# Sequence changes in a minibinder against an alphaproteobacterial metal-binding protein

The target is a metal-binding protein from Alphaproteobacteria.

Target sequence: MSAPAELLVCVKCRRGEEIPEGGERPGQRLFDALAGRGMPEGVTLRAVECLQNCDHGCSVAMRGGPERWTYVYGNLHEASHPDLLAEAAALYHAAADGVIPWRARPEHFKRNCIARIPPETPVPPKDTP

Starting binder sequence: GALERLVEDAVEDIEPIEGPMEFRLALDDFVNEFVRLARREGYPSAERFARELARALEAERARLAGRMSRRHARKFRRMRRYVLRRVLRRLQ

Here is the predicted structure of the unmutated complex.
């Protein structure tokens, strides 16, 4: 019963490449690879146009409602990382506050986090059963 | 218990971290884990949880005395200061 999560992919990422007229950008290729693979249950894939840091790799964001942290990750590549991203998105979705436990977090997402944004509505203390 | 396990894990997990940005990310995530634990367990105040966390951190330091490298010990001291301050702020 986890709240829905979104995986946002910057489709304007150039990865420092010159994109020929009519050519497809690396960010669009990353999005297409994820779309072709399908997303885990509870995760919606969404294209966005501006995460503004594509010199060394594509950028994505994971968000999931007002009680979850939002994470922005970089250095992603359409050939190498679609499976890893889908796995991380599933782990993110399973976390009620969006925080994947450090020991479960894949190394890429430990080393390539660009930004971490706090929840809009911090979870208040509650009784434990 | 659960607090002692989280502390043991955090102290172990900082040892291999080589970059300052990765270190800061790990510390922020440990703060999140500690805050989540405090809220789940229903501690009566931020100050009470911070005292228990400080006690658990000191116990782990003492258990590992002489077995930490110089680099690991520096990371521990930085982690201790950071997490105690941030947990207190987050729970108030």
């Amino acid at each position: 019963m986890s709240a829905p999560a979104e995986l946002l992919v910057c489709v304007k990422c150039r990865r420092g490449e010159e994109i020929p007229e009519g050519g497809e950008r690396p960010g669009q290729r990353l999005f297409d690879a994820l779309a072709g693979r399908g997303m885990p249950e509870g995760v919606t894939l969404r294209a966005v146009e501006c995460l503004q840091n594509c010199d060394h790799g594509c950028s994505v964001a994971m968000r999931g409602g007002p009680e979850r942290w939002t994470y922005v990750y970089g250095n992603l590549h359409e050939a190498s990382h679609p499976d890893l991203l889908a796995e991380a998105a599933a782990l993110y979705h399973a976390a009620a506050d969006g925080v994947i436990p450090w020991r479960a977090r894949p190394e890429h997402f430990k080393r390539n986090c660009i930004a971490r944004i706090p929840p809009e509505t911090p979870v208040p203390p509650k009784d434990t059963p | 218990g659960a607090l002692e396990r989280l502390v043991e894990d955090a102290v172990e997990d900082i040892e291999p971290i080589e970059g300052p940005m990765e270190f800061r990310l790990a510390l922020d995530d440990f703060v999140n884990e500690f805050v989540r634990l405090a809220r789940r367990e229903g501690y009566p105040s931020a100050e009470r949880f911070a005292r228990e966390l400080a006690r658990a951190l000191e116990a782990e330091r003492a258990r590992l005395a002489g077995r930490m490298s110089r680099r690991h010990a520096r990371k521990f001291r930085r982690m201790r200061r950071y997490v105690l301050r941030r947990v207190l702020r987050r729970l108030q």

All structures and binding outcomes described here are computed predictions, not measurements.

## Trial 1: D9W+L25Y

In the binder's first helix, D9 forms a salt bridge with target R103. In its second, L25 rests against target W102, K110 and C113. For this binder, D9W+L25Y is predicted to hinder binding, so the starting design remains the running best.

No reliable bound arrangement emerges. Lost charge at position 9 or crowding at position 25 could each be responsible.

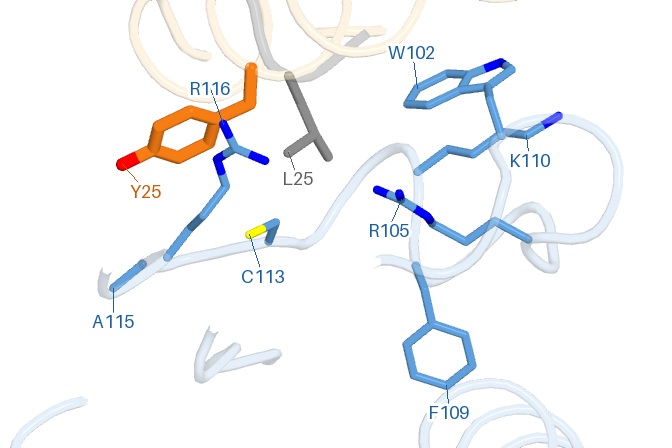
L25Y near target W102, K110 and C113, with the old side chain gray, the new one orange and target residues blue. Each close-up shows one of several predicted models, with close polar atoms joined by dashes; the text counts only contacts that most of the models share.

## Trial 2: E22S

Binder E22 lies against target W102 and pairs with R111, although it is also near the like charge of E107. E22S seems to diminish predicted affinity and is set aside.

The variant cannot be placed on the target with confidence. Serine is probably too short to cover the tryptophan as glutamate does.

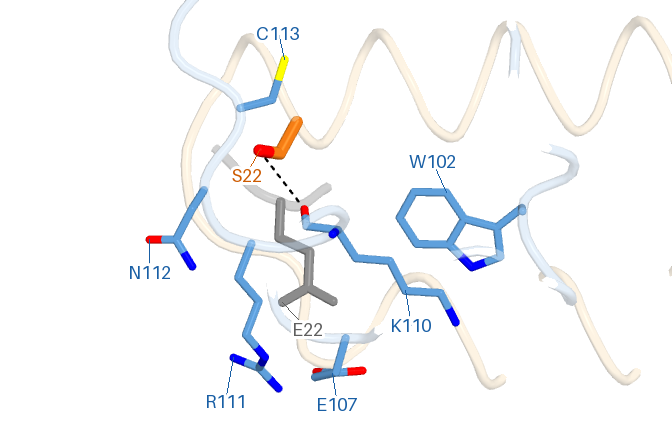
E22S beside target W102, E107 and R111.

## Trial 3: M21H

M21, in the binder's second helix, makes no lasting contact with the target. The sequence containing M21H is predicted to bind more tightly and becomes the running best.

Histidine makes no lasting contact either. Target R116 gains a hydrogen bond from binder N32 and loses its packing and salt bridge with binder D28, an exchange that does not clearly explain the gain.

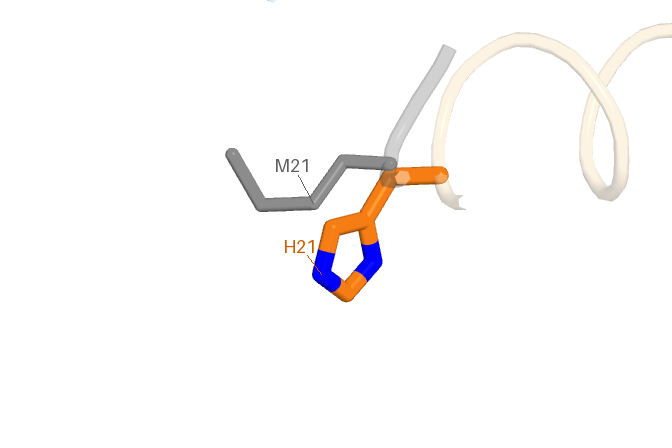
M21H, with no target residue near enough to draw.

## Trial 4: F30Y+L91Y

Binder F30 touches target W102, while L91, in the binder's terminal loop, has no regular partner. F30Y+L91Y, when placed in the running best, shifts predicted binding very favorably, and both changes are carried forward.

Y30 keeps the contact with target W102, and Y91 remains unpartnered. Binder D28, D29 and E33 now lean on target R116, Y71 and P101, respectively. The second helix may be seated more closely, but neither tyrosine can be credited alone.

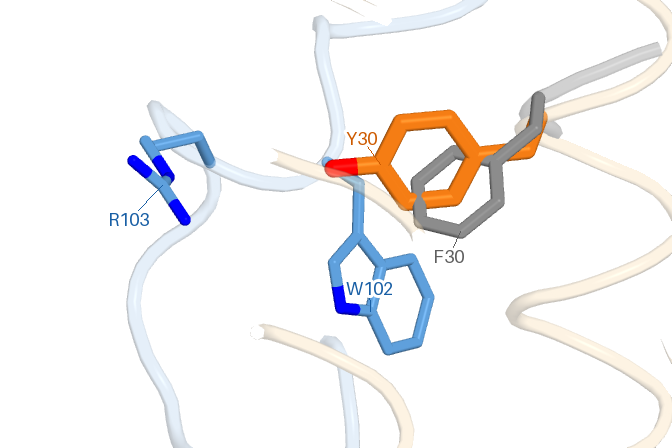
F30Y beside target W102 and R103.

## Trial 5: D9E+E22Q+E33Q

Binder D9 pairs with target R103, and binder E22 now touches target W102 and K110. Binder E33 rests on target P101 and hydrogen-bonds to the W102 backbone. For this binder, D9E+E22Q+E33Q is predicted to be roughly binding-neutral, and the running best stands.

Both glutamines preserve the packing, and Q33 keeps the hydrogen bond, suggesting that shape and polarity matter more than charge here. E9 touches target R103 without a salt bridge, while binder I17 and L25 gain contacts with target W102 and R116, respectively.

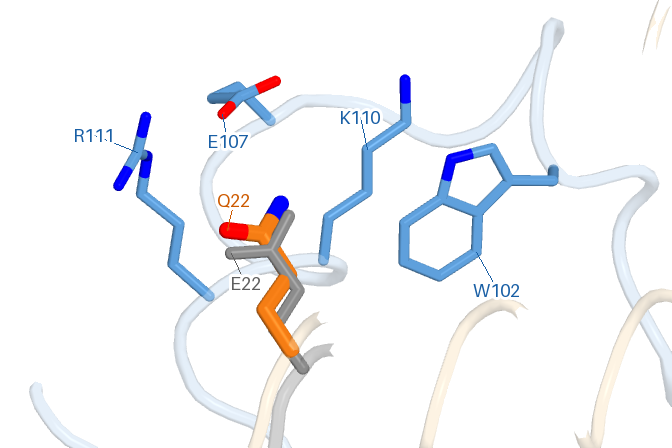
E22Q among target W102, E107, K110 and R111.

## Trial 6: D9Q

This change removes the charge through which binder D9 pairs with target R103. D9Q seems to leave predicted affinity about intact and is not adopted.

Glutamine still lies against the arginine. The salt bridge appears dispensable, perhaps because the binder's acidic E12 and D13 are nearby.

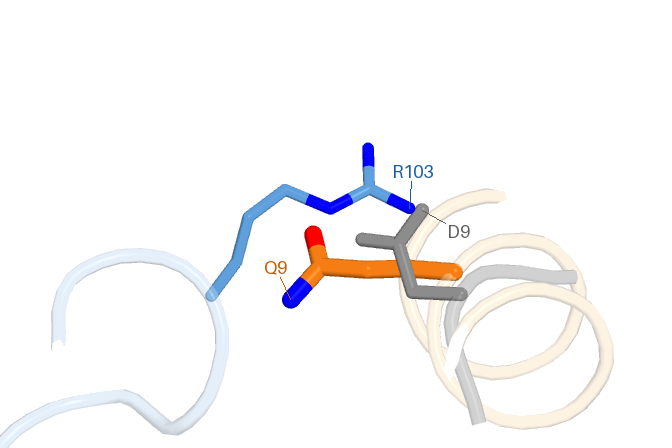
D9Q next to target R103.

## Trial 7: D29T

Binder D29 forms salt bridges with target R105 and R116, hydrogen-bonds to Y71, and touches both Y71 and V99. The sequence containing D29T is predicted to bind far more loosely, so the running best is unchanged.

The prediction gives no dependable complex. In this sequence, neutral, branched threonine apparently cannot make up for the lost carboxylate network.

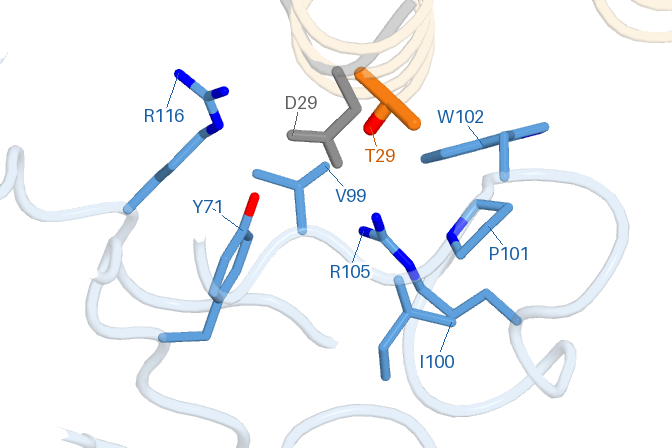
D29T laid onto the earlier design's pose, near target Y71, R105 and R116.

## Trial 8: Y30F+R39W+R90M

Binder Y30 and R39 touch target W102 and V123, respectively, and binder R90 sits near the like-charged target R116. Y30F+R39W+R90M, when placed in the running best, unfavorably shifts predicted binding and is dropped.

F30 still meets target W102, W39 rests on target P124, and M90 has no stable contact. Binder D29 loses its packing against target Y71, as does binder E33 against target P101. Both contacts appeared alongside Y30, hinting that its hydroxyl helps seat the helix, although the other changes may contribute.

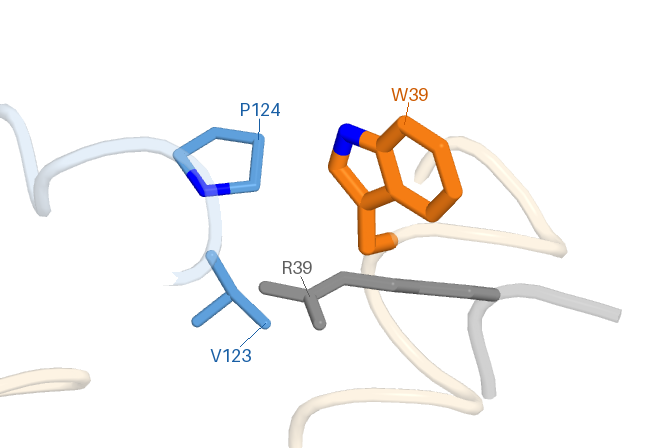
R39W beside target V123 and P124.

## Trial 9: H21M+D29T+R39V

Binder H21 has no regular partner, D29 engages target Y71, V99, R105 and R116, and binder R39 touches target V123. For this binder, H21M+D29T+R39V is predicted to help binding, and all three changes enter the running best.

The binder shifts on the target. T29 now lies against target W102 and hydrogen-bonds to R105, while binder D28 no longer rests on target R116. Neither M21 nor V39 makes lasting contact. Since D29T alone fares badly, one or both of its companions probably allow a placement that suits threonine.

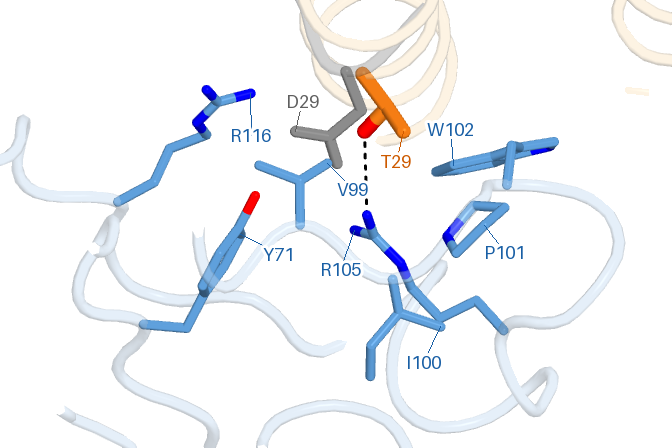
D29T among target Y71, W102, R105 and R116.

## Trial 10: D9R+L25E

Binder D9 pairs with target R103, and binder L25 nestles against target W102, K110 and C113. D9R+L25E seems to diminish predicted affinity greatly and is discarded.

No trustworthy placement results. R9 may repel target R103, and E25 puts a charge where a hydrophobic side chain fits, but the trial cannot separate these effects.

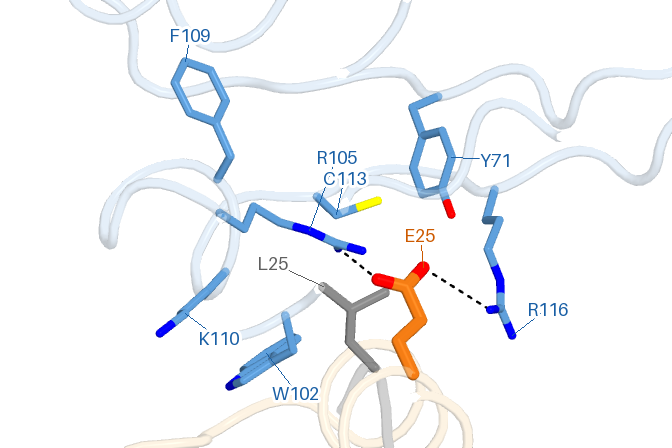
L25E near target W102, K110 and C113.

## Trial 11: L25E+S45N+Y91M

Binder L25 contacts target W102, K110 and C113. In the binder's loops, S45 grazes target D127, and Y91 now rests on target W69. The sequence containing L25E+S45N+Y91M is predicted to bind much more loosely and is not kept.

E25 touches target W102 and forms salt bridges with R105 and R116, but leaves K110 and C113. N45 has no stable partner, and M91 only brushes target K126. Despite some added packing elsewhere, binder N32 loses its hydrogen bond to target R116. The new salt bridges apparently fail to repay these losses.

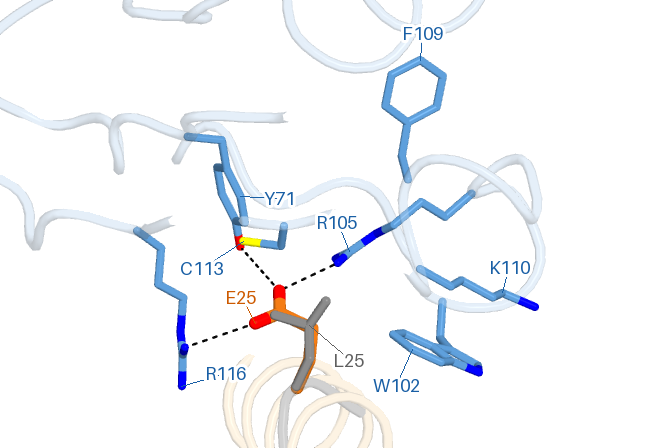
L25E with target W102, R105 and R116.

## Trial 12: L25S

Here binder L25, which contacts target W102, K110 and C113, is changed alone. L25S, when placed in the running best, shifts predicted binding very unfavorably, so leucine stays.

The variant finds no convincing position on the target. Small, polar serine probably leaves this patch uncovered, which suggests that losing leucine also contributes to the outcomes of trials 10 and 11.

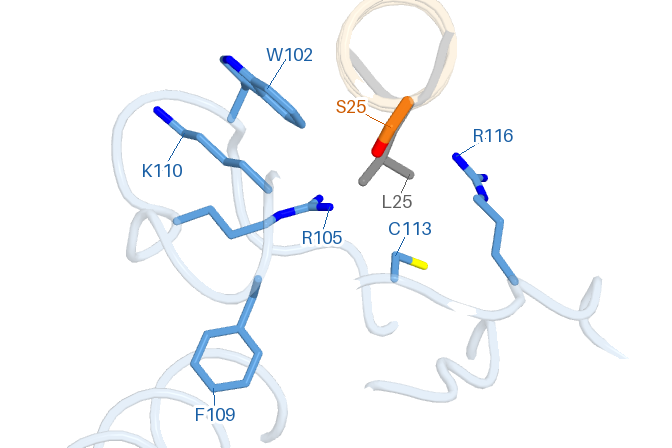
L25S laid onto the earlier design's pose, near target W102, K110 and C113.

## Trial 13: E33Y

Binder E33 lies on target P101 and hydrogen-bonds to the W102 backbone. For this binder, E33Y is predicted to hinder binding severely and is rejected.

Tyrosine only skims target I100, P101 and W102. The binder moves, and its N32 and R36 lose their hydrogen bonds to target R116 and the V99 backbone, respectively. The ring is probably too bulky to reproduce glutamate's close approach to the backbone.

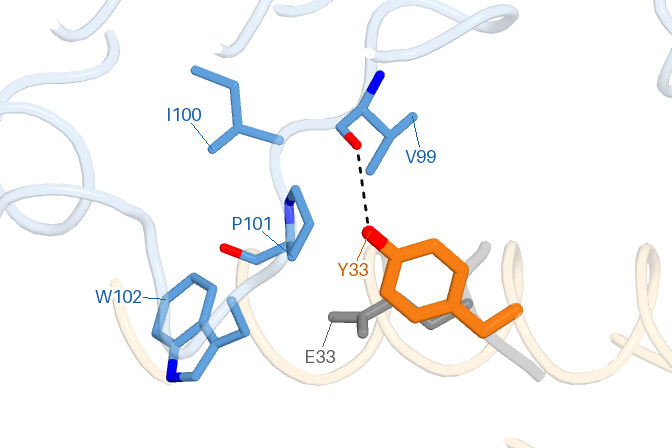
E33Y beside target I100, P101 and W102.

## Trial 14: D13L+R36S+Y91F

Binder D13 touches target W102 and pairs with R103. Binder R36 pairs with target D97 and hydrogen-bonds to the V99 backbone, while binder Y91 meets target W69. D13L+R36S+Y91F seems to diminish predicted affinity sharply, and the running best stands.

No reliable complex is obtained. Removing salt bridges from both helices is a plausible cause, though each change's share is unknown.

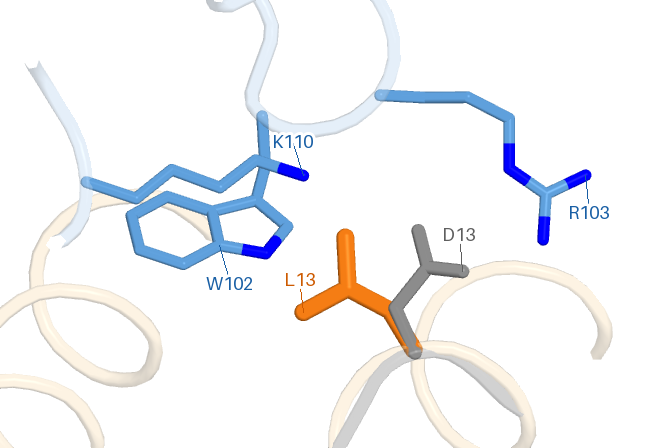
D13L laid onto the earlier design's pose, near target W102 and R103.

## Trial 15: T29D+Y91L

Binder T29 contacts target W102 and R105, and binder Y91 contacts target W69. The sequence containing T29D+Y91L, which restores both starting residues, is predicted to bind more loosely and is set aside.

D29 recovers its network with target Y71, V99, R105 and R116, and binder D13 and D28 gain contacts with target R103 and R116, respectively. L91 merely grazes target K126. The packing that positions 29 and 91 lose against the target's tryptophans may outweigh these gains.

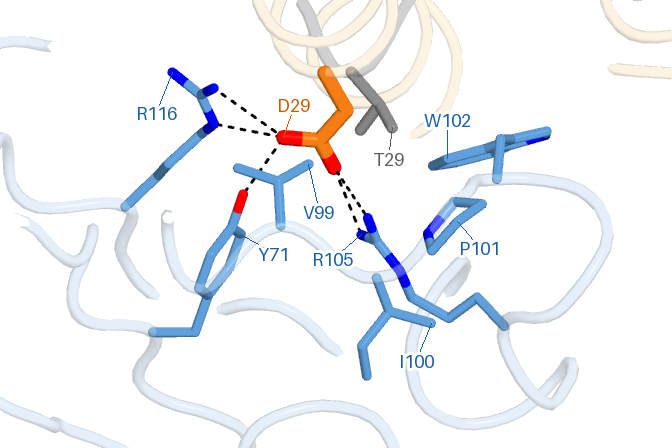
T29D among target Y71, W102, R105 and R116.

## Trial 16: E12W+E33M+P44R

Binder E12 pairs with target R103, binder E33 engages target P101 and the W102 backbone, and binder loop residue P44 brushes target D127. E12W+E33M+P44R, when placed in the running best, shifts predicted binding very unfavorably and is dropped.

The bound arrangement is uncertain. Tryptophan cannot keep the salt bridge, and methionine is a poor hydrogen-bond partner. Either could matter, as could replacing the loop's rigid proline.

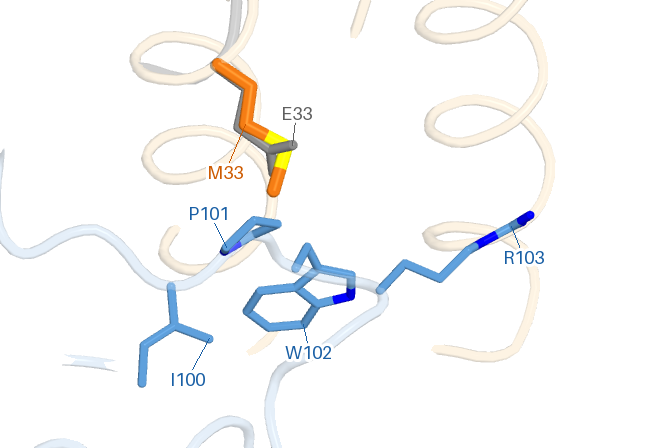
E33M laid onto the earlier design's pose, near target P101 and W102.

## Trial 17: E22A+T29S+E33Q

Binder E22 and T29 both touch target W102 and engage target R111 and R105, respectively. Binder E33 meets target P101 and the W102 backbone. For this binder, E22A+T29S+E33Q is predicted to hinder binding greatly and is not retained.

The variant has no well-defined placement. Because E33Q is tolerated in trial 5, the smaller side chains at positions 22 and 29 are the likelier cause, although the surrounding sequence differs.

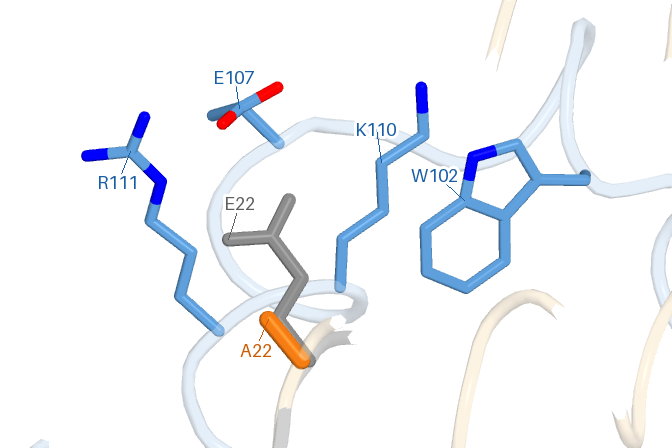
E22A laid onto the earlier design's pose, near target W102 and R111.

## The resulting design: D29T+F30Y+R39V+L91Y

The overall best is the design from trial 9. It has a confidently modelled interface and is predicted to bind far better than the start.

Final binder sequence: GALERLVEDAVEDIEPIEGPMEFRLALDTYVNEFVRLAVREGYPSAERFARELARALEAERARLAGRMSRRHARKFRRMRRYVLRRVLRRYQ

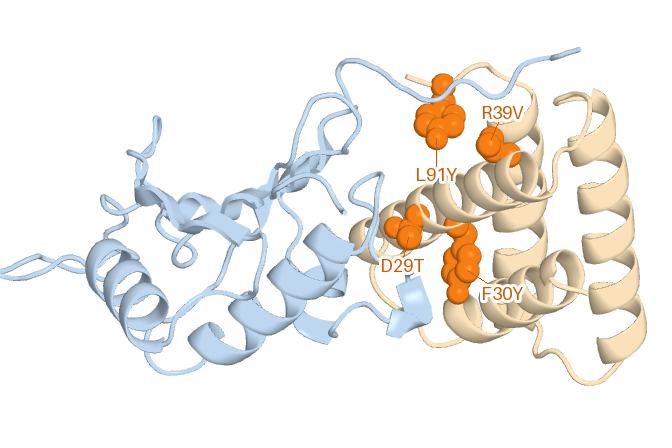
The whole final complex, with the target pale blue, the binder pale orange and side chains that differ from the start as orange spheres.

## What this target wants from a binder

The predictions favor a binder that surrounds target W102, using D13, E22, L25, A26, T29 and Y30. They prefer hydrophobic leucine at position 25 and a long polar side chain, glutamate or glutamine, at positions 22 and 33, the latter reaching the target backbone. Position 29 depends on context: threonine is favored together with M21 and V39, but aspartate with H21 and R39.

Around this center, the favored design sets acidic D9, E12 and D13 against target R103, although position 9 tolerates glutamine. Binder R36 pairs with target D97, and binder N32 contacts target W69, V99 and R116. Tyrosines at binder positions 30 and 91 are favored as a pair and end up against target W102 and W69.

The predictions argue against shortening position 22 or 25 and against a bulky ring at position 33. Combined changes also suggest avoiding a charge at position 25 and preserving the salt bridges of binder positions 12, 13 and 36.